Our target was the transcription factor Pcc1, from a Euryarchaeota archaeon.

Target sequence: MKKSDAWIATIRAKNEHCTSLIASLACEEVDCELVDSQTLMVTIEGKSASDLRAKYNSTMRSLRAASEILETIGD

Starting nanobody, numbered sequentially along the chain: EVQLVESGGGLVQPGGSLTLSCAASGFTISPYPMAWYRQAPGKKRELVAYILETGKTVYMKSVKGRFTISRDNAKNSVYLQMNSLRAEDTAVYYCAAEIPSGKFAYWGQGTLVTVSS

A model of the two together, with the target as the first chain:
């Protein structure tokens, strides 16, 4: 089974205040970085396709209330 | 009175390191997210690093892997370890407390970091 490289998703999330986005992800198993003052890049790694999908759905649910624009990037 | 006091700024050569400290008084930082912001001349203040009350951290892309934010609730302090410094990191660095959630109501006066040969 191939580890992390095959099961990665990236989400670009935008909000006037990125701290609101970060707060929404406090309990999510994700990695975050700020691209600019209004854009958060969220990287999700799963152990399998189904694990990735579960983490992705949970992350998207958390982001939707706080985000103005969401996009999945790559994988 | 609520105060955030930054220290540790100075002149450093490219590739060098600095540790910034932020001492809080008049309130306890433990239940609040804390942040480091910076402002270069002629630019808007930008979020550099953010640390939740739980210890989870988030960084600006250009500093990720080089900077580390940390908190020591027992000392009521926040730190920013800056490694592999670049000229583009030159700015006044500000410590900030997010009180209430979604607002940074308390800010320090800033500490200047100059990265120059």
């Amino acid at each position: 089974m191939k580890k992390s490289d095959a099961w990665i998703a990236t989400i670009r999330a935008k909000n006037e205040h990125c701290t609101s986005l970060i707060a929404s992800l406090a309990c999510e198993e994700v990695d975050c970085e700020l691209v600019d003052s209004q854009t958060l890049m969220v990287t999700i790694e799963g152990k399998s396709a189904s694990d990735l999908r579960a983490k992705y759905n949970s992350t998207m649910r958390s982001l939707r209330a706080a985000s103005e624009i969401l996009e999945t990037i790559g994988d | 009175e609520v105060q955030l006091v930054e220290s540790g700024g100075g002149l450093v050569q490219p590739g060098g390191s600095l540790t910034l400290s932020c001492a809080a008084s008049g309130f306890t930082i433990s239940p609040y997210p804390m942040a480091w912001y910076r402002q270069a001349p002629g630019k808007k203040r930008e979020l550099v690093a953010y640390i939740l009350e739980t210890g989870k951290t988030v960084y600006m892309k250009s500093v990720k892997g080089r900077f580390t934010i940390s908190r020591d609730n027992a000392k009521n302090s926040v730190y920013l370890q800056m490694n592999s410094l670049r000229a583009e990191d030159t700015a006044v660095y500000y410590c900030a407390a997010e009180i209430p959630s979604g607002k940074f109501a308390y800010w320090g006066q800033g500490t200047l970091v100059t990265v120059s040969s």

Every structure and binding outcome here was computed, and none was measured.

## Candidate 1

Carrying Y50F, V58E and Y59F, the binder was predicted to bind worse than the starting design, our first running best. In its CDR2 loop, Tyr50 had rested on target Thr19 and Ile22, Val58 had nestled against Ile22, Cys32, Glu33 and Leu34, and Tyr59 had shared a backbone hydrogen bond with Leu34. The mutant could not be placed reliably, but a negative charge probably suited Val58's largely nonpolar surroundings poorly.

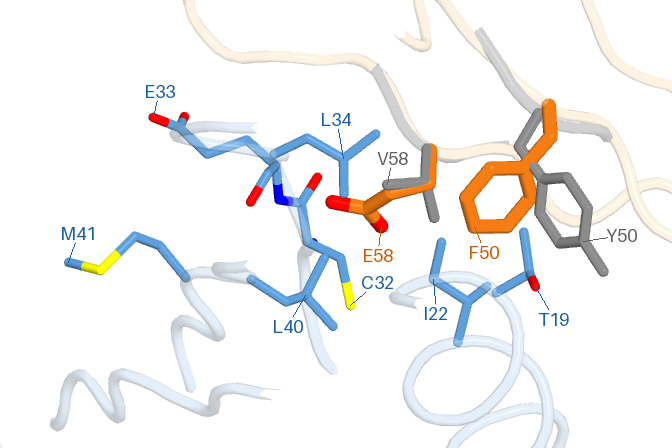
V58E and Y50F on the earlier pose, with old side chains gray, new ones orange, and target residues, including Thr19, Ile22 and Leu34, blue. The close-ups each come from a single predicted structure, whose polar contacts are dashed; the description keeps to bonds found in a majority of the models.

## Candidate 2

With K56F and V58P, predicted target binding was diminished. The binder's Lys56 had hydrogen-bonded to the backbone of target Leu25 and Glu28, which a phenylalanine side chain cannot do. Proline may also have distorted the strand around position 58, though the new pose was uncertain.

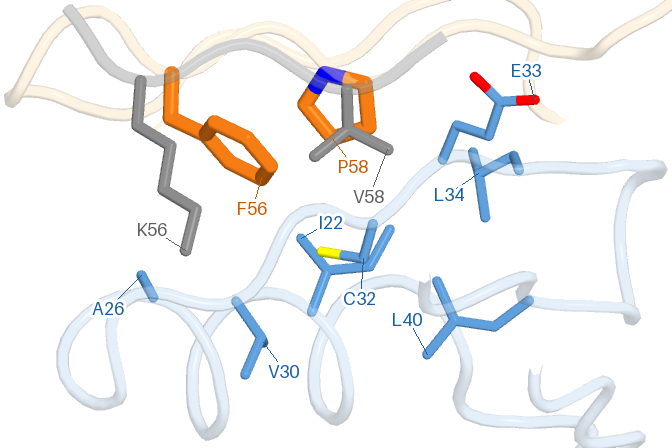
K56F and V58P near target Ile22, Ala26, Val30 and Cys32.

## Candidate 3

For P33Y with G102Y, computed affinity was higher, and this became the running best. In CDR1, Pro33 had made no steady contact, whereas the larger tyrosine reached Ala23 on a target helix. Position 102, in CDR3, made no lasting contact before or after. Covering Ala23 plausibly helped, but the two mutations were never separated.

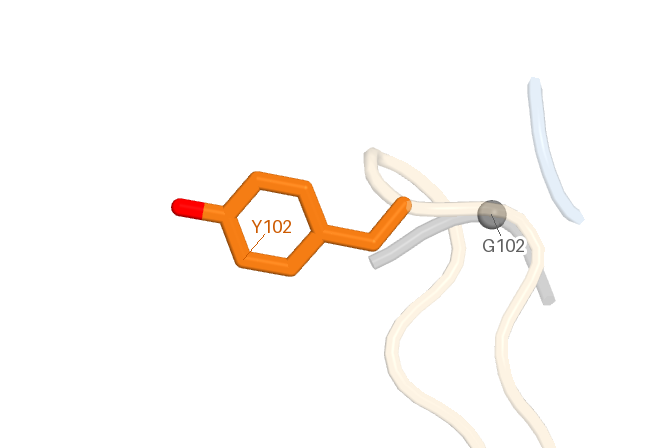
G102Y, with the old binder laid onto the new pose and no target residue close enough to draw.

## Candidate 4

In the V58S, E98N variant, the binder's modelled hold on the target was far weaker. Val58 had sat against target Ile22, Cys32 and Leu34, while Glu98 only grazed Thr19. No dependable pose emerged, but a small, polar serine seemed a poor replacement for valine on that nonpolar patch.

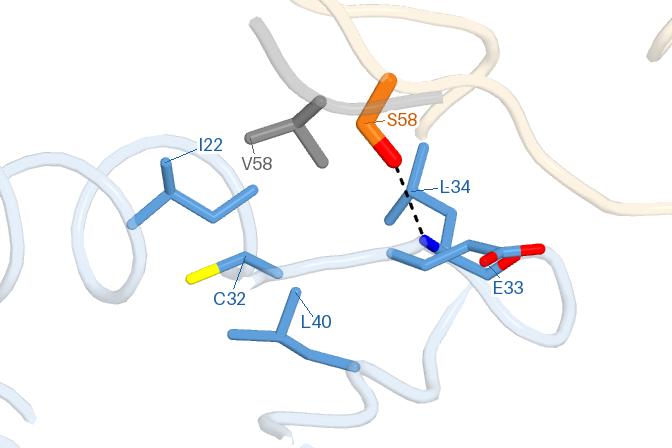
V58S beside target Ile22, Cys32 and Leu34.

## Candidate 5

Carrying Y33R, V58K and Y59V, the binder was expected to bind far worse than the running best. Flexible, charged side chains replaced both the ring on target Ala23 and the valine beside Ile22, probably spoiling the packing. Position 59 had bonded to target Leu34 through its backbone, so its part was harder to judge without a trustworthy pose.

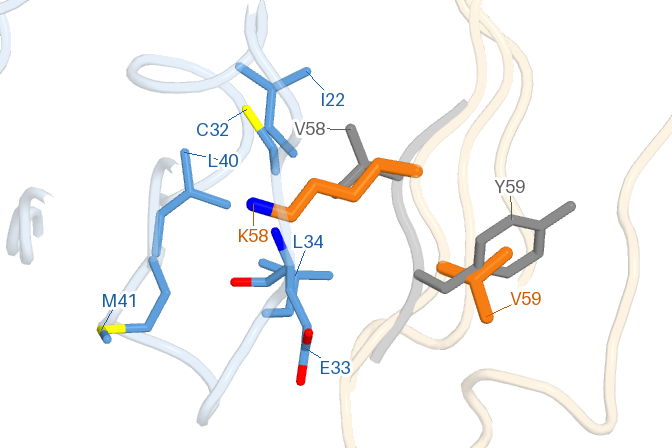
V58K and Y59V on the earlier pose, near target Ile22, Glu33 and Leu34.

## Candidate 6

With V58P and P100T, computed binding was greatly diminished, and the binder's placement was unclear. In CDR3, Pro100 had leaned on target Ala23. At position 58, proline would restrict the backbone and remove its amide hydrogen, perhaps disturbing the neighbouring bond between binder Tyr59 and target Leu34.

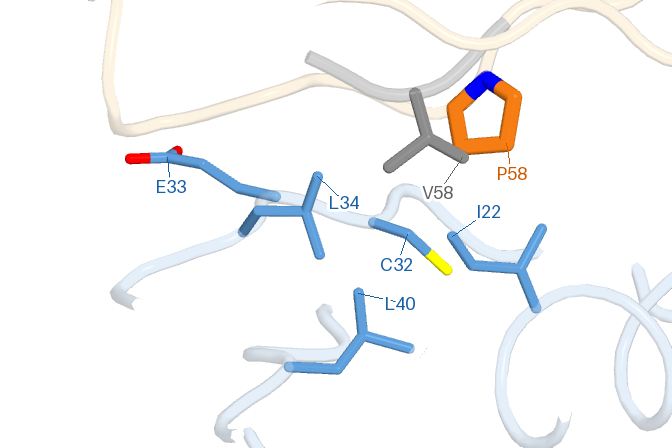
V58P on the earlier pose, beside target Ile22, Cys32 and Leu34.

## Candidate 7

For Y50Q with V58F, predicted affinity was far lower than the running best's. Both original residues had touched target Ile22. Glutamine gave up an aromatic surface, and phenylalanine, although nonpolar, may have been too bulky for valine's place. There was no reliable pose to check either idea against.

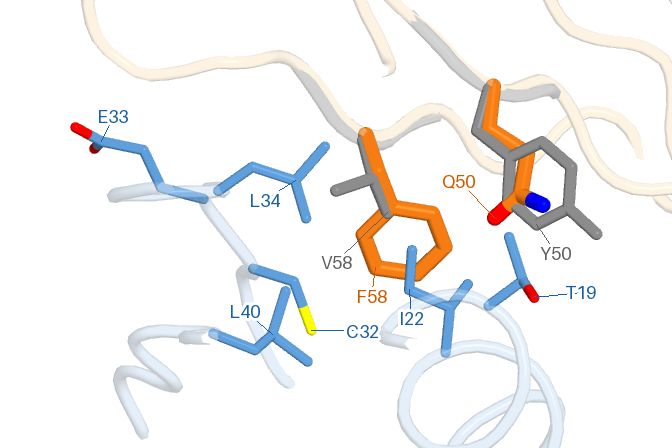
V58F and Y50Q on the earlier pose, near target Thr19, Ile22 and Leu34.

## Candidate 8

In the L52M, Y59F variant, the predicted hold was weaker. The binder's Leu52 had covered target Ala26, and a more flexible methionine may have fitted less snugly. Position 59 lost only a hydroxyl, which its backbone bond to target Leu34 had not used. With the pose unresolved, the cause stayed open.

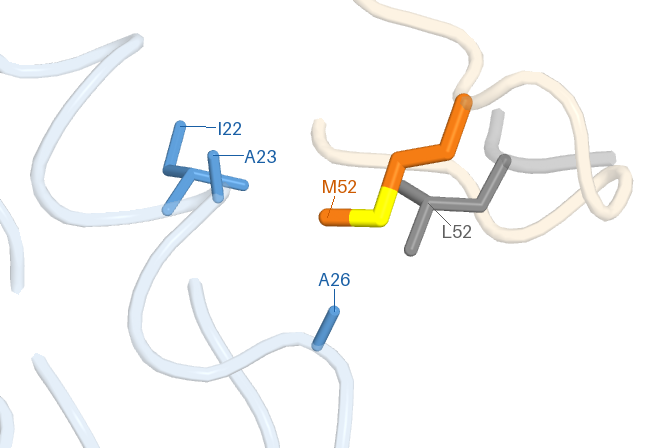
L52M near target Ile22, Ala23 and Ala26.

## Candidate 9

Carrying K56N and P100F, the binder was predicted to bind far worse, with no convincing placement. Asparagine can donate hydrogen bonds, but it may have been too short to reach the target backbone at Leu25 and Glu28 as lysine had. Phenylalanine could also have crowded target Ala23, where Pro100 had rested.

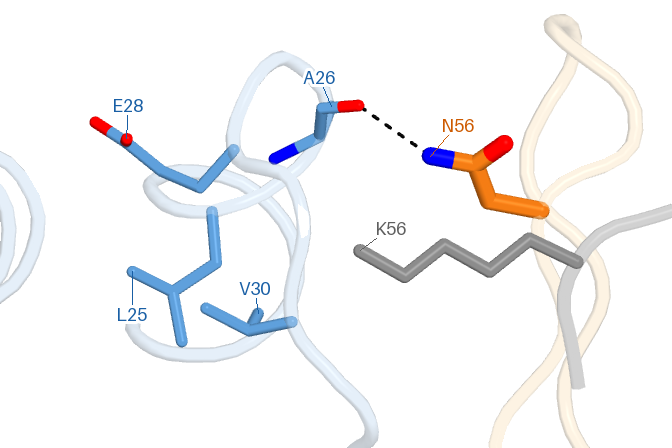
K56N near target Leu25, Ala26, Glu28 and Val30.

## Candidate 10

With E53P and S101A, modelled binding was enhanced, and both mutations joined the running best. Neither binder position touched the target steadily before or after, so the contacts did not explain the gain. One possibility was that proline stiffened CDR2 in a useful shape.

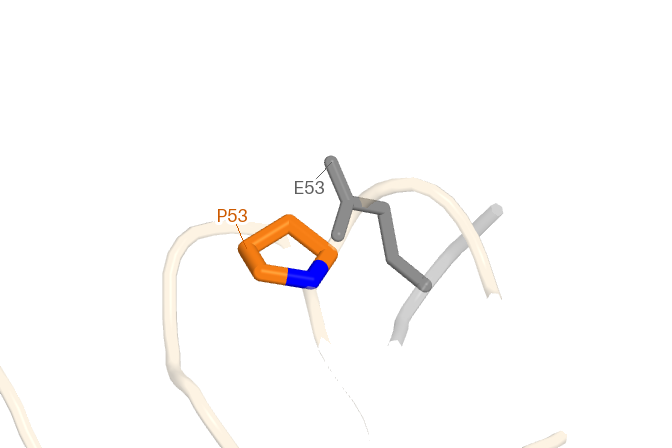
E53P, with no target residue near enough to show.

## Candidate 11

For Y33W, Y50F and V58T together, computed affinity was far lower. These looked like gentle swaps, yet each altered a contact residue: a larger ring by target Ala23, a missing hydroxyl by Thr19 and Ile22, and a hydroxyl in place of a methyl by Ile22, Cys32 and Leu34. The pose was uncertain, but the result suggested that rough resemblance was not enough.

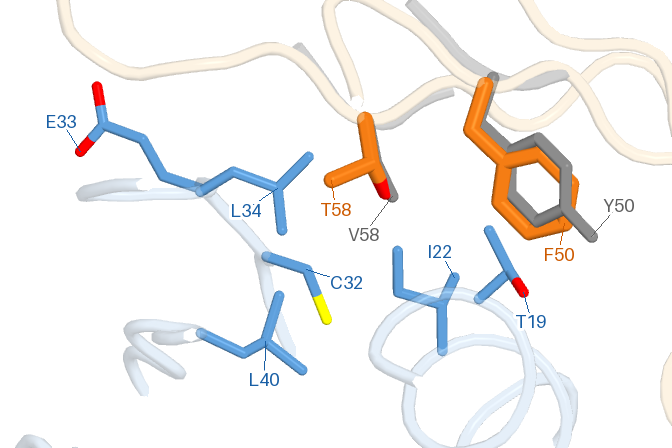
V58T and Y50F near target Thr19, Ile22, Cys32 and Leu34.

## Candidate 12

In the E98S, K103T variant, the expected hold was far weaker. The binder's Glu98 had merely brushed target Thr19, but Lys103 had lain against Ile73. Lysine's long hydrocarbon stem can serve as a packing surface, and threonine may have fallen short, although no firm pose showed this.

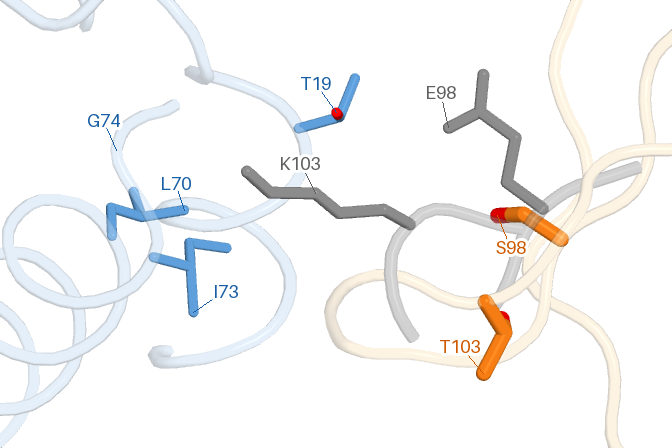
K103T and E98S near target Thr19, Leu70 and Ile73.

## Candidate 13

Carrying Y33L and Y59H, the binder was modelled as binding far worse, and its position was unsettled. Leucine lacked the flat ring that Tyr33 had offered target Ala23. Histidine could in principle keep the backbone bond to target Leu34, but might have supported that stretch of the binder differently.

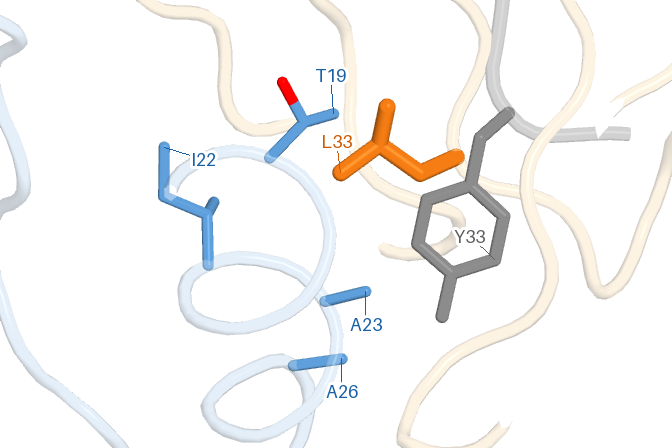
Y33L near target Thr19, Ile22, Ala23 and Ala26.

## Candidate 14

With V58P and P100T, now on a running best that included Pro53 and Ala101, predicted binding was again greatly diminished. Val58 had still been touching target Ile22, Cys32 and Leu34, and Pro100 had still met Ala23. No reliable pose emerged, and the intervening mutations evidently did not rescue this pair.

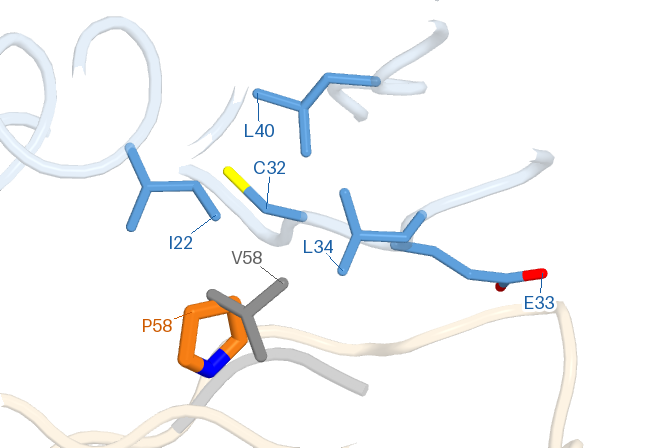
V58P overlaid on the earlier pose, near target Ile22, Cys32 and Leu34.

## Candidate 15

For Y33S with K56L, expected affinity was far lower. Serine offered little surface to cover target Ala23, and leucine had no side-chain donor for the backbone of target Leu25 and Glu28. Either could have mattered, and the modelled complex was too uncertain to say which.

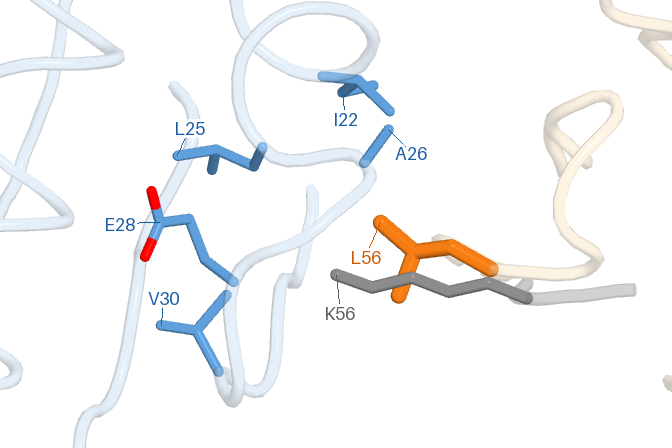
K56L near target Leu25, Ala26 and Glu28.

## Candidate 16

In the P100T, K103T variant, the computed hold was far weaker, with no dependable pose. The binder's Pro100 had touched target Ala23, and Lys103 had reached Ile73. As in candidate 12, shortening the lysine may have cost useful packing.

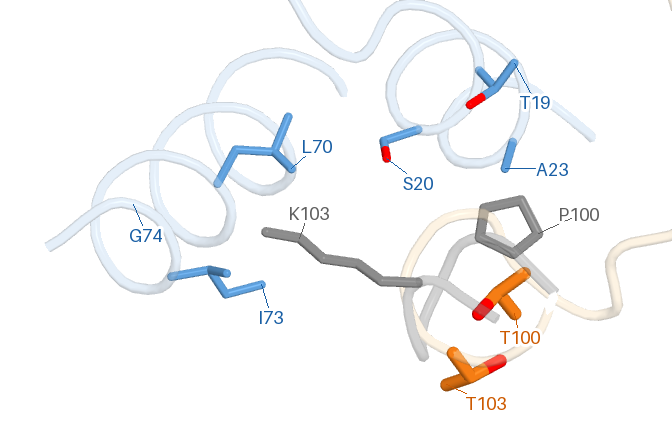
P100T and K103T near target Ser20, Ala23, Leu70 and Ile73.

## Candidate 17

Carrying E98S, P100T and A105D, the binder was predicted to bind far better, and it became the running best. None of the new residues touched the target steadily. Glu98's slight contact with Thr19 and Pro100's with Ala23 were gone, and Ala105 had had none to lose.

The gains appeared elsewhere. Binder Tyr50 now hydrogen-bonded to the backbone of target Thr19, the backbone of binder Ala101 also bonded to Thr19, and Val58 touched target Glu33, although Lys56 lost its bond to target Glu28. CDR3 may have resettled and let the binder sit better. Since E98S and P100T were tolerated here, suspicion for the earlier losses shifted toward their partners, V58P and K103T, though A105D might have been compensating.

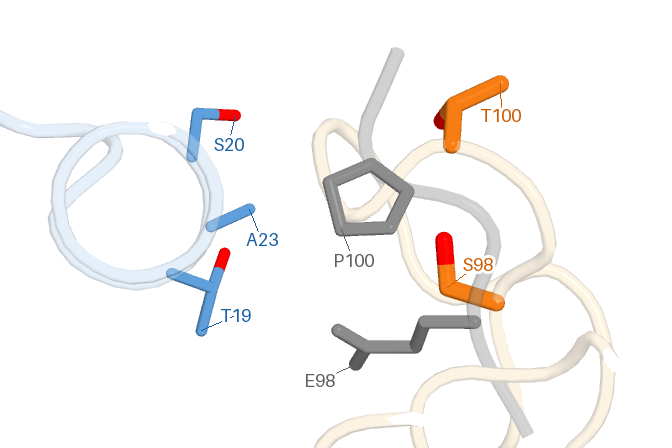
P100T and E98S near target Thr19, Ser20 and Ala23.

## Candidate 18

With Y50T and Y59K, modelled binding was greatly diminished. Thr50 still touched target Ile22 but lost tyrosine's packing and hydrogen bond at Thr19, while Lys59 kept the backbone bond to Leu34. Binder Lys64 also lost its salt bridge to target Asp31. Those losses apparently outweighed a new bond from binder Lys56 to the backbone of target Val30 and new packing of binder Ala101 against Thr19.

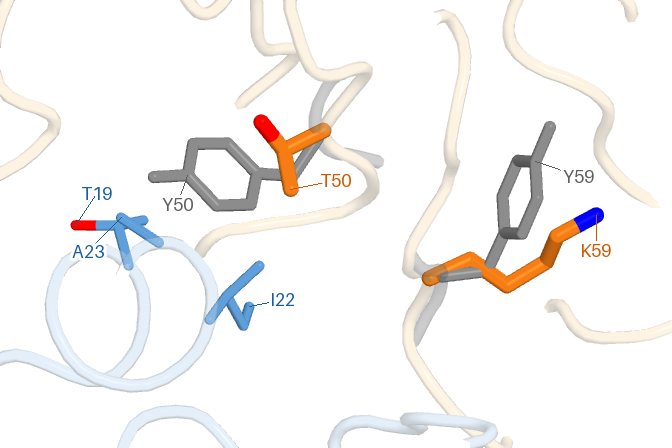
Y50T and Y59K, with target Thr19, Ile22 and Ala23.

## Candidate 19

For Y33V with V58A, predicted affinity was far lower than the running best's. Both side chains shrank, one over target Ala23 and the other against Ile22, Cys32, Glu33 and Leu34. They probably left gaps, though the binder could not be positioned with confidence.

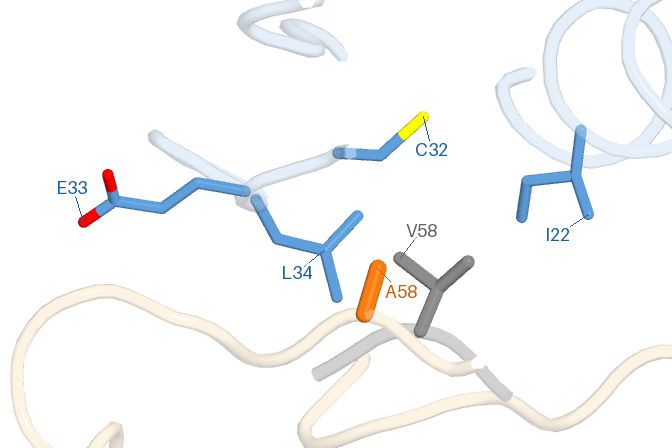
V58A beside target Ile22, Cys32, Glu33 and Leu34.

## What the predictions favored

The overall best was candidate 17, which carried P33Y, E53P, E98S, P100T, S101A, G102Y and A105D. It had a confidently modelled interface and was predicted to bind far better than the start.

Final sequence: EVQLVESGGGLVQPGGSLTLSCAASGFTISPYYMAWYRQAPGKKRELVAYILPTGKTVYMKSVKGRFTISRDNAKNSVYLQMNSLRAEDTAVYYCAASITAYKFDYWGQGTLVTVSS

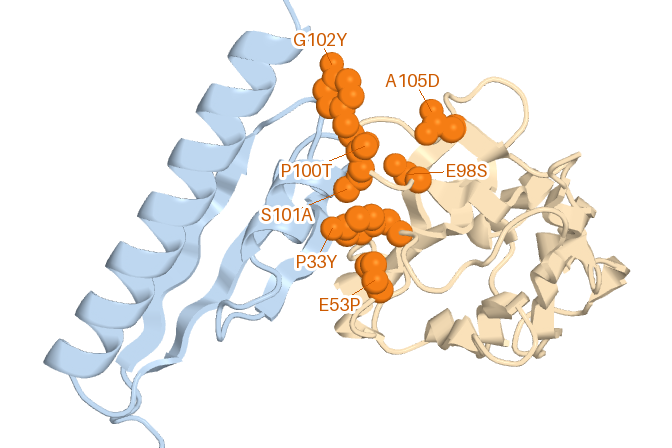
The whole final complex, with the target pale blue, the binder pale orange, and side chains that differ from the start as orange spheres.

So what did this target want? Mutations always came in groups, so each preference was an inference. The predictions favored a compact, nonpolar valine at binder position 58, between the target's helical Ile22 and its strand from Cys32 to Leu34. Along the helix, they favored binder Tyr50 for packing and hydrogen bonding at Thr19, Tyr33 over Ala23, Leu52 over Ala26, and a long donor, Lys56, reaching the backbone of Leu25.

Along the target's strand, binder Tyr59 and Lys61 made backbone bonds to Leu34, Leu47 rested against it, and the positive Lys64 paired with Asp31 and Glu33. Of those binder residues, only Tyr59 was ever varied. In the final CDR3, the backbone of Ala101 bonded to target Thr19 and Ser20, Phe104 covered Thr19, and Tyr102, initially without a steady partner, lay against target His17, Leu70 and Ile73.

The predictions argued against charge, polarity, proline or a change of size at binder position 58, against replacing the tyrosines at 33, 50 and 59, and against giving up Leu52, Lys56 or Lys103. They favored keeping the CDR2 contacts intact and making changes around them, mostly at positions with little or no direct contact.